# Mutating a nanobody against a TfoX N-terminal domain

The starting design was a 114-residue nanobody (VHH) that sat against a largely helical face of its target, a TfoX N-terminal domain-containing protein from Aurantimonadaceae. All structures and effects described here were computationally predicted, not measured. Numbering runs sequentially along each chain, without an antibody scheme.

Target sequence: MDEAFLRDLFRSVPDVTIRRLFGGQGIYSRGHILALVIRGSLYLKGDAESEFLYVGAGLERWSYQRTGMAPVNMPYWRFPEDAFDDPDEAERWIAVADAAARRSARAEDKGDRTASGRKARGRPAGKARRLASSR

Starting design: QVQLVESGGGLVQVGGSLRLSCVVSGSVTRILETGWYRQAPGKRREMVADIYSNGSISYAGSVKGRFTISRDNAKKTSYLQMNNVKPEDTGVYYCRLLSALLYWGQGTQVTVSS

The two are predicted to dock like this:
């Protein structure tokens, strides 16, 4: 998807960067991913607190399936087609995605003060999948 | 039905302090985010500070260390404490609330005089 178009669409969030991924593009705000472009389709990040909005609007959740494996549902939902031409709706849905990305990430302002998270290394799951925002 | 009303704006000298308040009237459930945004003349509205539903907080780099966002859920109020203000902090400050809908206040003017 055209990067100038994406930057304009996501103008309501600060410090937008767009990175190529294997199958498409990742859209980041302040270093945290909030959207994916996969095969030309735009998907917005969700989480447990915001999922009800995506589901309630009937939006498709992105899933990945390898041959012979069960599908893996990713925490990303299709950007509403009507929102592309509606700036207020685009802003609202992008705000939902940005809030989910912020909740998933350790807050930028608090990361250092919670550096005691190194103590969690003593737990059996010390290989903490830094699944910050669902990598 | 739901209204956000800002107060506390006005004139403040460079290096001074100001506290903004935002009161929510009406019923809102499943609040995902409460925040403060600002707009200077001729510029886009920009994020200043957000509190997310899990309690985490985010600040714009330009205000980090100078501004503090907080909330009082019992009073249905959020606050923006502005310390060590600069001329570039001049603008209209809006509170914002994200739930099933996105709500904006009408804004309060903050003017930093040198």

In CDR1, the binder's Arg30 lay against target Phe52, while Leu32 touched target Glu49 and made a backbone hydrogen bond to Arg103. In CDR2, Tyr52 rested on target Ala99, Arg102 and Arg103, and Asn54 also met Arg103. The binder's Ser53 and Ser58 hydrogen-bonded to target Glu49 and Arg30, respectively.

In CDR3, Leu98 covered target Ala95 and Val96, Ala100 made a backbone hydrogen bond to target Arg92, and Leu102 leaned on target Glu91 and Arg92. Each variant was built on and compared with the best design so far, called the template.

## 1. L98F

When L98F was put into the binder, predicted affinity for the target fell sharply. Leu98 in CDR3 had covered the small hydrophobic side chains of target Ala95 and Val96, but the variant could not be placed with confidence. A rigid aromatic ring may have fitted that patch poorly.

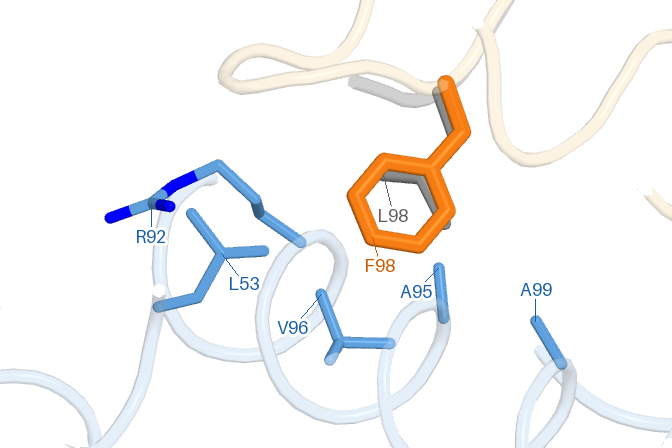
L98F laid onto the template's pose near target Ala95 and Val96, with the old side chain gray, the new one orange and target residues blue. In every panel, a dashed line is a polar contact in that particular model; the text goes by what most predictions agree on, which may be fewer bonds.

## 2. L32Q

The modelled interaction between the target and the L32Q variant suffered badly. Leu32 in CDR1 had touched target Glu49 and bonded through its backbone to Arg103; with glutamine, no reliable pose emerged. Glutamine can make the same backbone bond, so the leucine's nonpolar packing probably mattered.

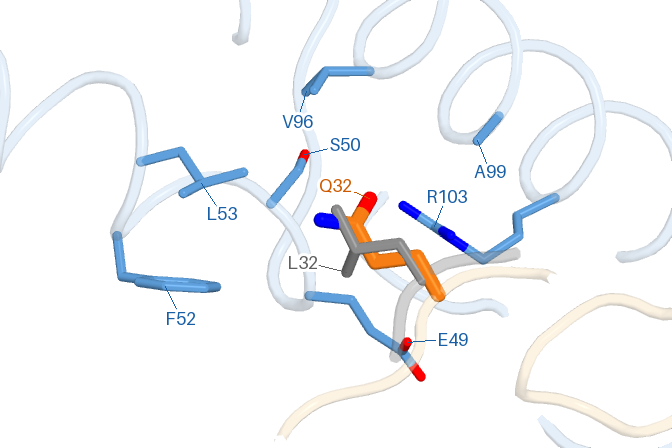
L32Q near target Glu49, Phe52 and Arg103.

## 3. A100P

With A100P, recognition of the target was predicted to deteriorate. This CDR3 position lost its backbone hydrogen bond to target Arg92, plausibly because proline lacks an amide hydrogen and constrains the loop. The pose shifted, bringing Pro100 against target Leu53 and framework Met47 against target Arg30, but these contacts evidently did not compensate.

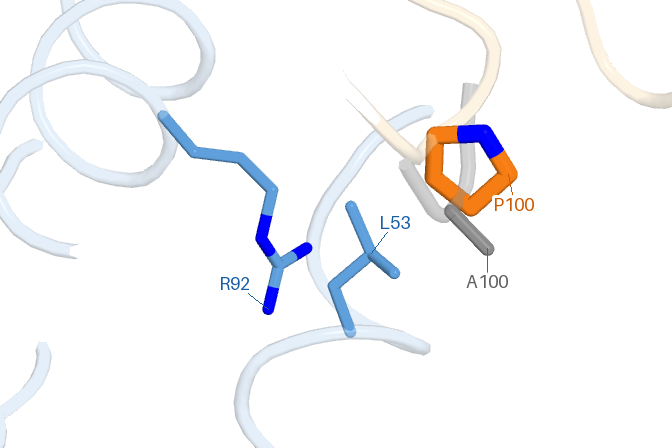
A100P near target Leu53 and Arg92.

## 4. N54G

Putting N54G into the binder lowered its computed affinity. Asn54 in CDR2 had rested against target Arg103, whereas glycine kept no lasting contact and the binder shifted. Removing the side chain probably cost CDR2 part of its hold on that arginine.

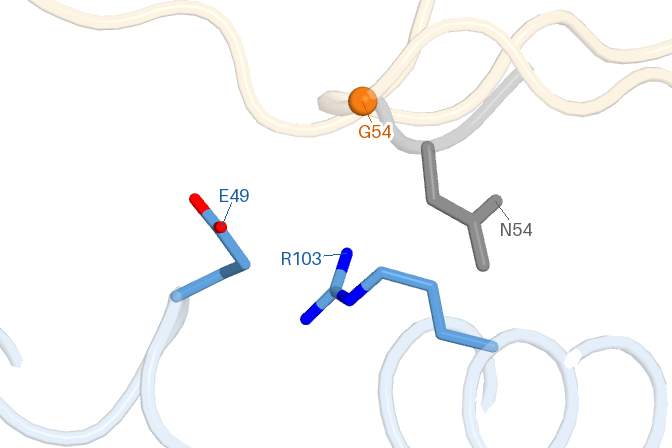
N54G near target Glu49 and Arg103.

## 5. L32N

The predicted interaction suffered heavily in the L32N variant. No dependable pose replaced the one in which Leu32 met target Glu49 and Arg103. Asparagine is close to leucine in size, so this result, like glutamine's, suggested that a polar amide was a poor substitute here.

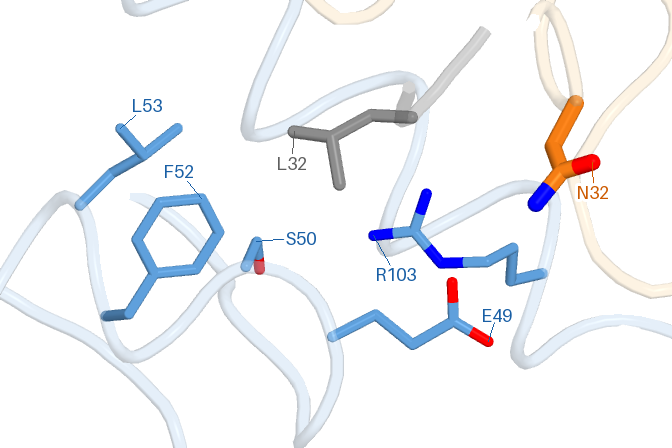
L32N laid onto the template's pose near target Glu49 and Arg103.

## 6. G55N, L101S and L102V

With G55N, L101S and L102V together, modelled recognition deteriorated greatly, and the binder's placement became uncertain. Gly55 in CDR2 had made no lasting contact; in CDR3, Leu101 had grazed target Arg92 and Leu102 had leaned on Glu91 and Arg92. Shortening Leu102 or restricting the backbone at position 55 could have been responsible, but neither was tested alone.

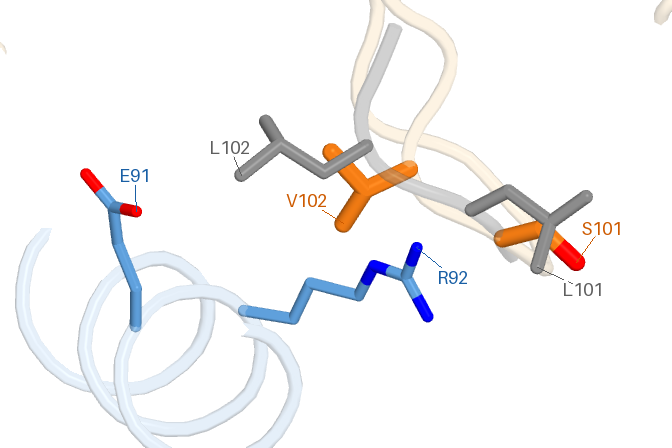
L102V and L101S near target Glu91 and Arg92.

## 7. L101G

When L101G was introduced, predicted affinity rose. Leucine and glycine alike only brushed target Arg92, so the contacts did not explain the gain. The pose shifted, and a more flexible CDR3 may have settled more comfortably. This variant became the template.

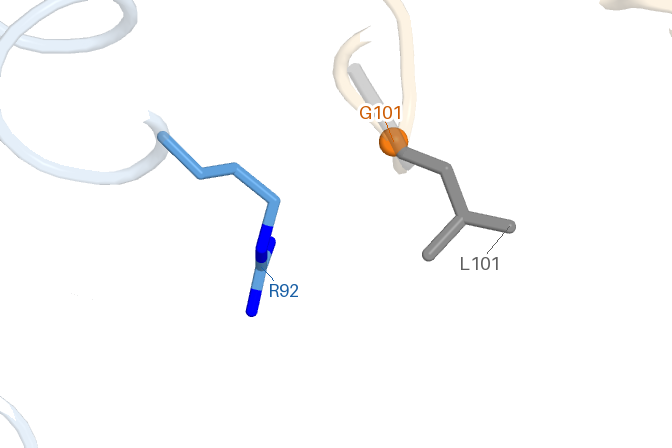
L101G near target Arg92.

## 8. N54S

The computed interaction with the target suffered severely in the N54S variant. Asn54 had lain against target Arg103, and serine left the complex without a trustworthy pose. A shorter side chain may have reached the arginine poorly, although that did not explain why the loss was larger than with glycine.

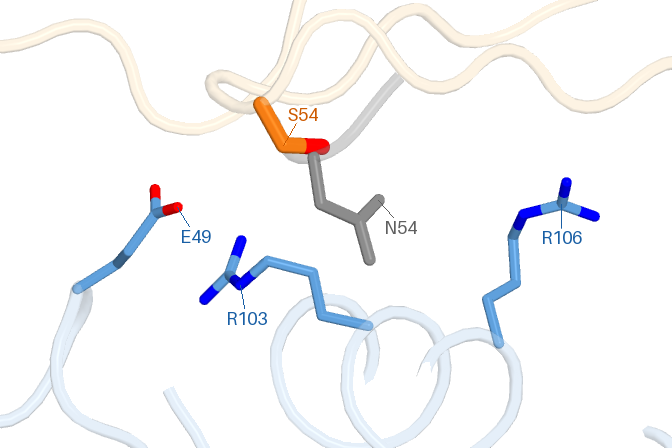
N54S near target Glu49, Arg103 and Arg106.

## 9. N54D

Recognition of the target was expected to deteriorate with N54D. Aspartate still lay against target Arg103, as asparagine had, but the binder's Leu32 lost its backbone hydrogen bond to that residue. A negative charge beside an arginine looks attractive, yet here it formed no salt bridge and may have drawn the arginine away from CDR1.

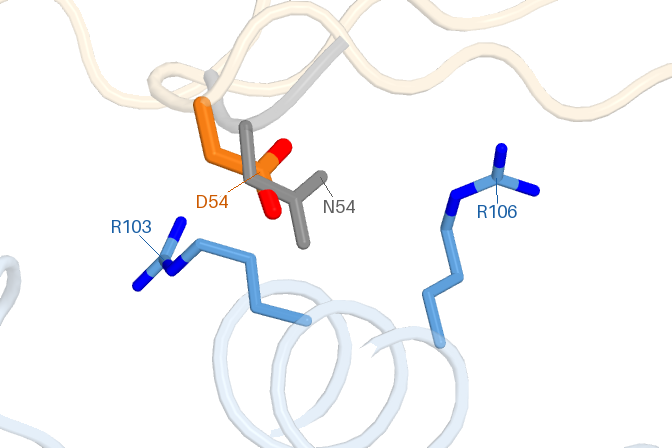
N54D near target Arg103 and Arg106.

## 10. L98V

Putting L98V into the binder cut its predicted affinity steeply, and no convincing pose remained. Valine is shorter than leucine and may not have reached target Ala95 and Val96. Since the larger phenylalanine had also fared badly, this patch appeared to select for shape as well as hydrophobicity.

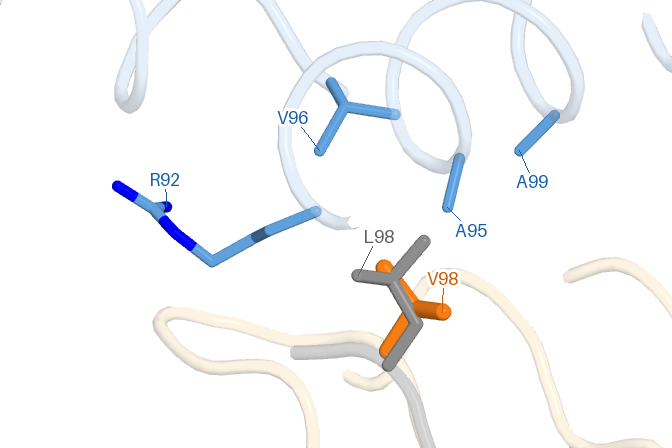
L98V near target Ala95 and Val96.

## 11. E33A, N54D and A100G

The modelled interaction was essentially unaffected by E33A, N54D and A100G together. Position 33 in CDR1 lost a faint contact with target Ala99, Asp54 stayed against target Arg103, and Gly100 kept the backbone bond to target Arg92. Because N54D alone had been unfavorable, one or both of its companions presumably offset it. The template stayed as it was.

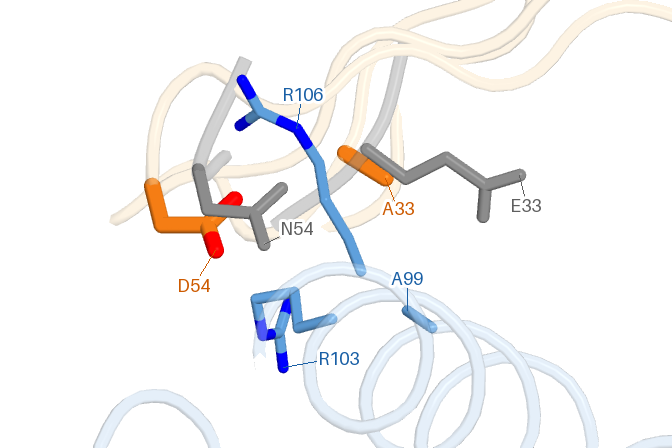
N54D and E33A near target Ala99, Arg103 and Arg106.

## 12. S56N

With S56N, recognition of the target was predicted to improve. Ser56 in CDR2 had rested on target Arg106; in a shifted pose, Asn56 hydrogen-bonded to the backbone of target Arg102, Arg103 and Ala105. Its longer amide side chain probably suited the backbone groups exposed near the end of that helix. This variant became the template.

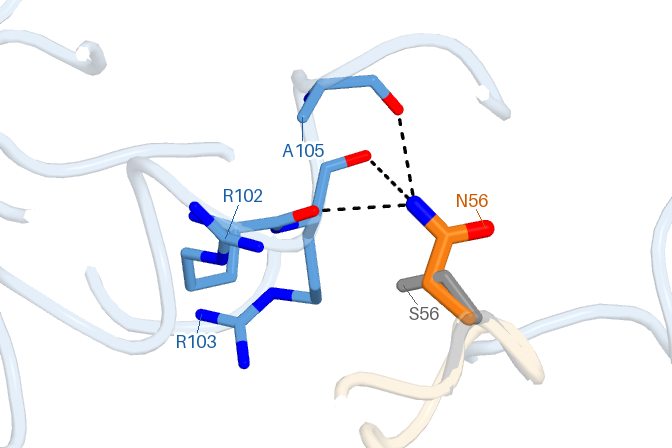
S56N near target Arg102, Arg103 and Ala105, with the old binder laid onto the new pose.

## 13. S27W, T29F and N54D

When S27W, T29F and N54D went in together, computed affinity dropped sharply, with no credible pose. Ser27 and Thr29 in CDR1 had made no persistent contact, but Asn54 in this template both lay against target Arg103 and hydrogen-bonded to its backbone. Aspartate cannot donate such a bond, and two bulky aromatics might have distorted CDR1; these effects could not be separated.

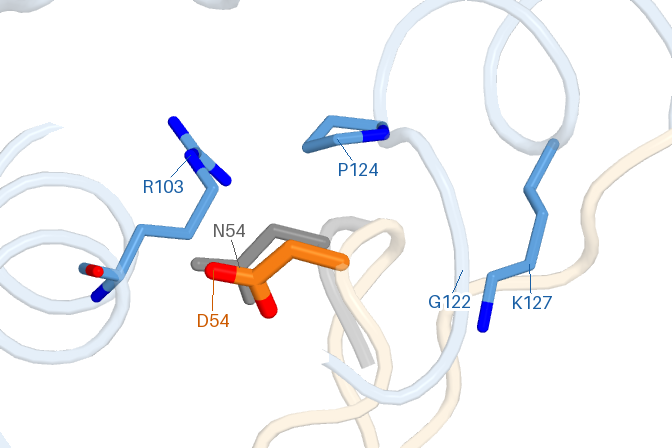
N54D laid onto the template's pose near target Arg103, Pro124 and Lys127.

## 14. I57Y

The predicted interaction was about the same in the I57Y variant. Ile57 in CDR2 had no regular target contact, and tyrosine only skimmed target Lys110. The pose shifted and framework Met47 met target Arg30, with no clear benefit. The position seemed peripheral, and the mutation was not kept.

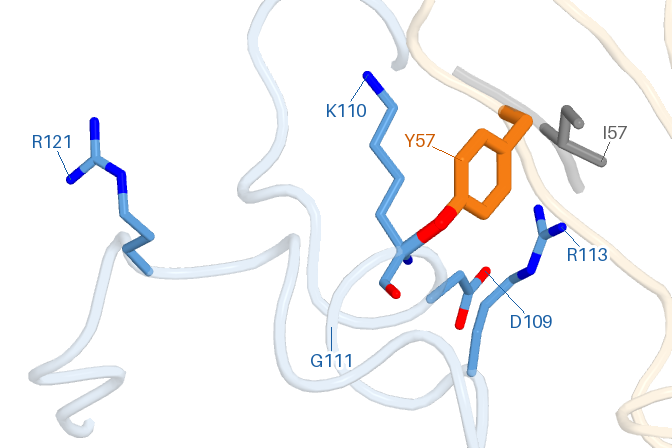
I57Y near target Asp109, Lys110 and Arg113.

## 15. E33A, S58D and A100R

With E33A, S58D and A100R together, modelled recognition improved, and the pose shifted. Ser58 in CDR2 had hydrogen-bonded to target Arg102, whereas Asp58 formed salt bridges with both target Arg30 and Arg102. Arg100 kept the backbone bond to target Arg92 and added packing on target Phe52 and Leu53, probably through its long aliphatic stem. Glu33 had brushed target Ala95 and Ala99, and alanine brushed only Ala99.

Charge pairing and extra packing were both plausible contributors, but no mutation could be credited alone. All three were carried into the template.

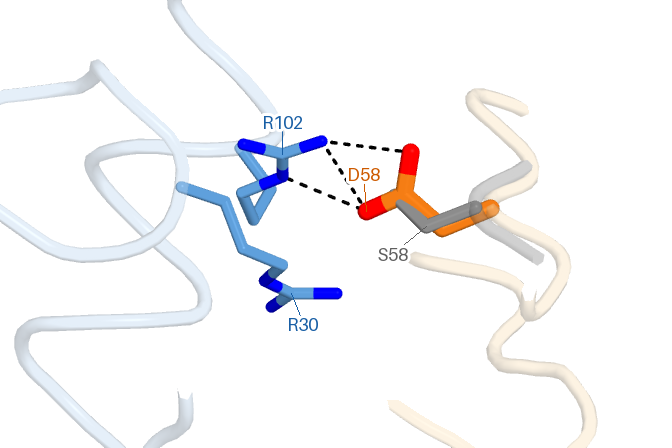
S58D near target Arg30 and Arg102.

## 16. R30M, Y52M and L102R

Putting R30M, Y52M and L102R into the binder greatly reduced its predicted affinity and left its position unresolved. The binder's Arg30 had lain on target Phe52, Tyr52 on target Ala99, Arg102 and Arg103, and Leu102 on target Glu91, Arg92 and Ala95. Losing the tyrosine ring or placing a positive charge beside target Arg92 could have hurt, but the cause was not isolated.

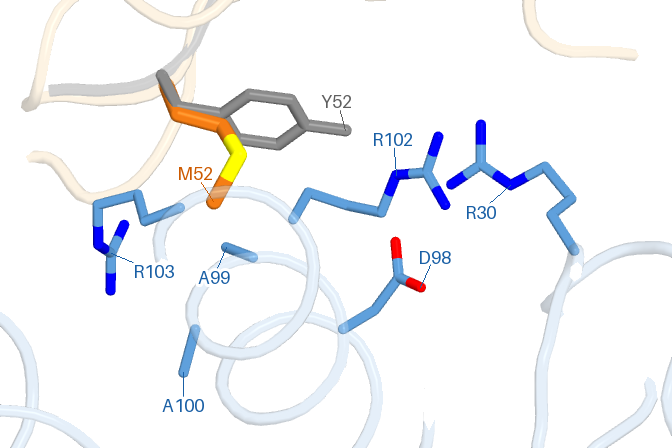
Y52M laid onto the template's pose near target Ala99, Arg102 and Arg103.

## The final design

The best design was variant 15, which carried E33A, S56N, S58D, A100R and L101G. It had a confidently modelled interface and was predicted to bind far better than the starting design.

Final sequence: QVQLVESGGGLVQVGGSLRLSCVVSGSVTRILATGWYRQAPGKRREMVADIYSNGNIDYAGSVKGRFTISRDNAKKTSYLQMNNVKPEDTGVYYCRLLSRGLYWGQGTQVTVSS

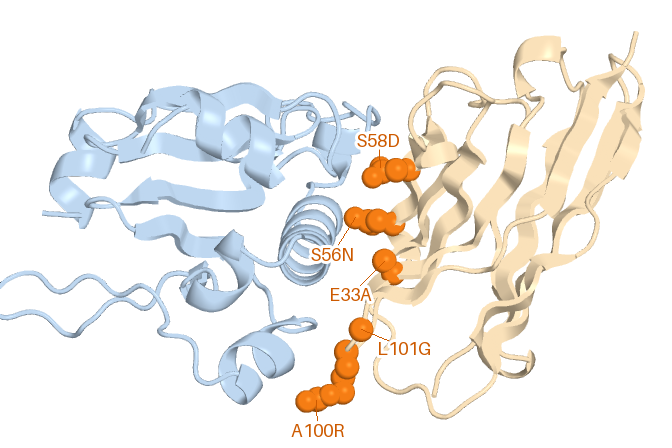
The whole final complex, with the target pale blue, the binder pale orange and side chains that differ from the start as orange spheres.

## What the predictions favored

Around target Arg102 and Arg103, the predictions favored a CDR2 rich in hydrogen bonds: asparagines at binder positions 54 and 56 engaging the target's backbone, and Ser53 bonding to target Glu49 and Arg103. Tyr52 supplied an aromatic surface there, though it was never changed alone. Asp58 paired with target Arg30 and Arg102, but its benefit was seen only alongside E33A and A100R.

Leucine was preferred at binder position 32, beside target Glu49 and Ser50, and at 98, over target Ala95 and Val96. The best design also kept Arg30 on target Phe52 and Leu102 on target Glu91, Arg92 and Ala95. Position 100 appeared to need its backbone bond to target Arg92, which alanine, glycine and arginine all allowed, and glycine was favored over leucine at 101.

The substitutions to avoid, on these predictions, were polar amides at 32, phenylalanine or valine at 98, proline at 100, and glycine, serine or an uncompensated aspartate at 54.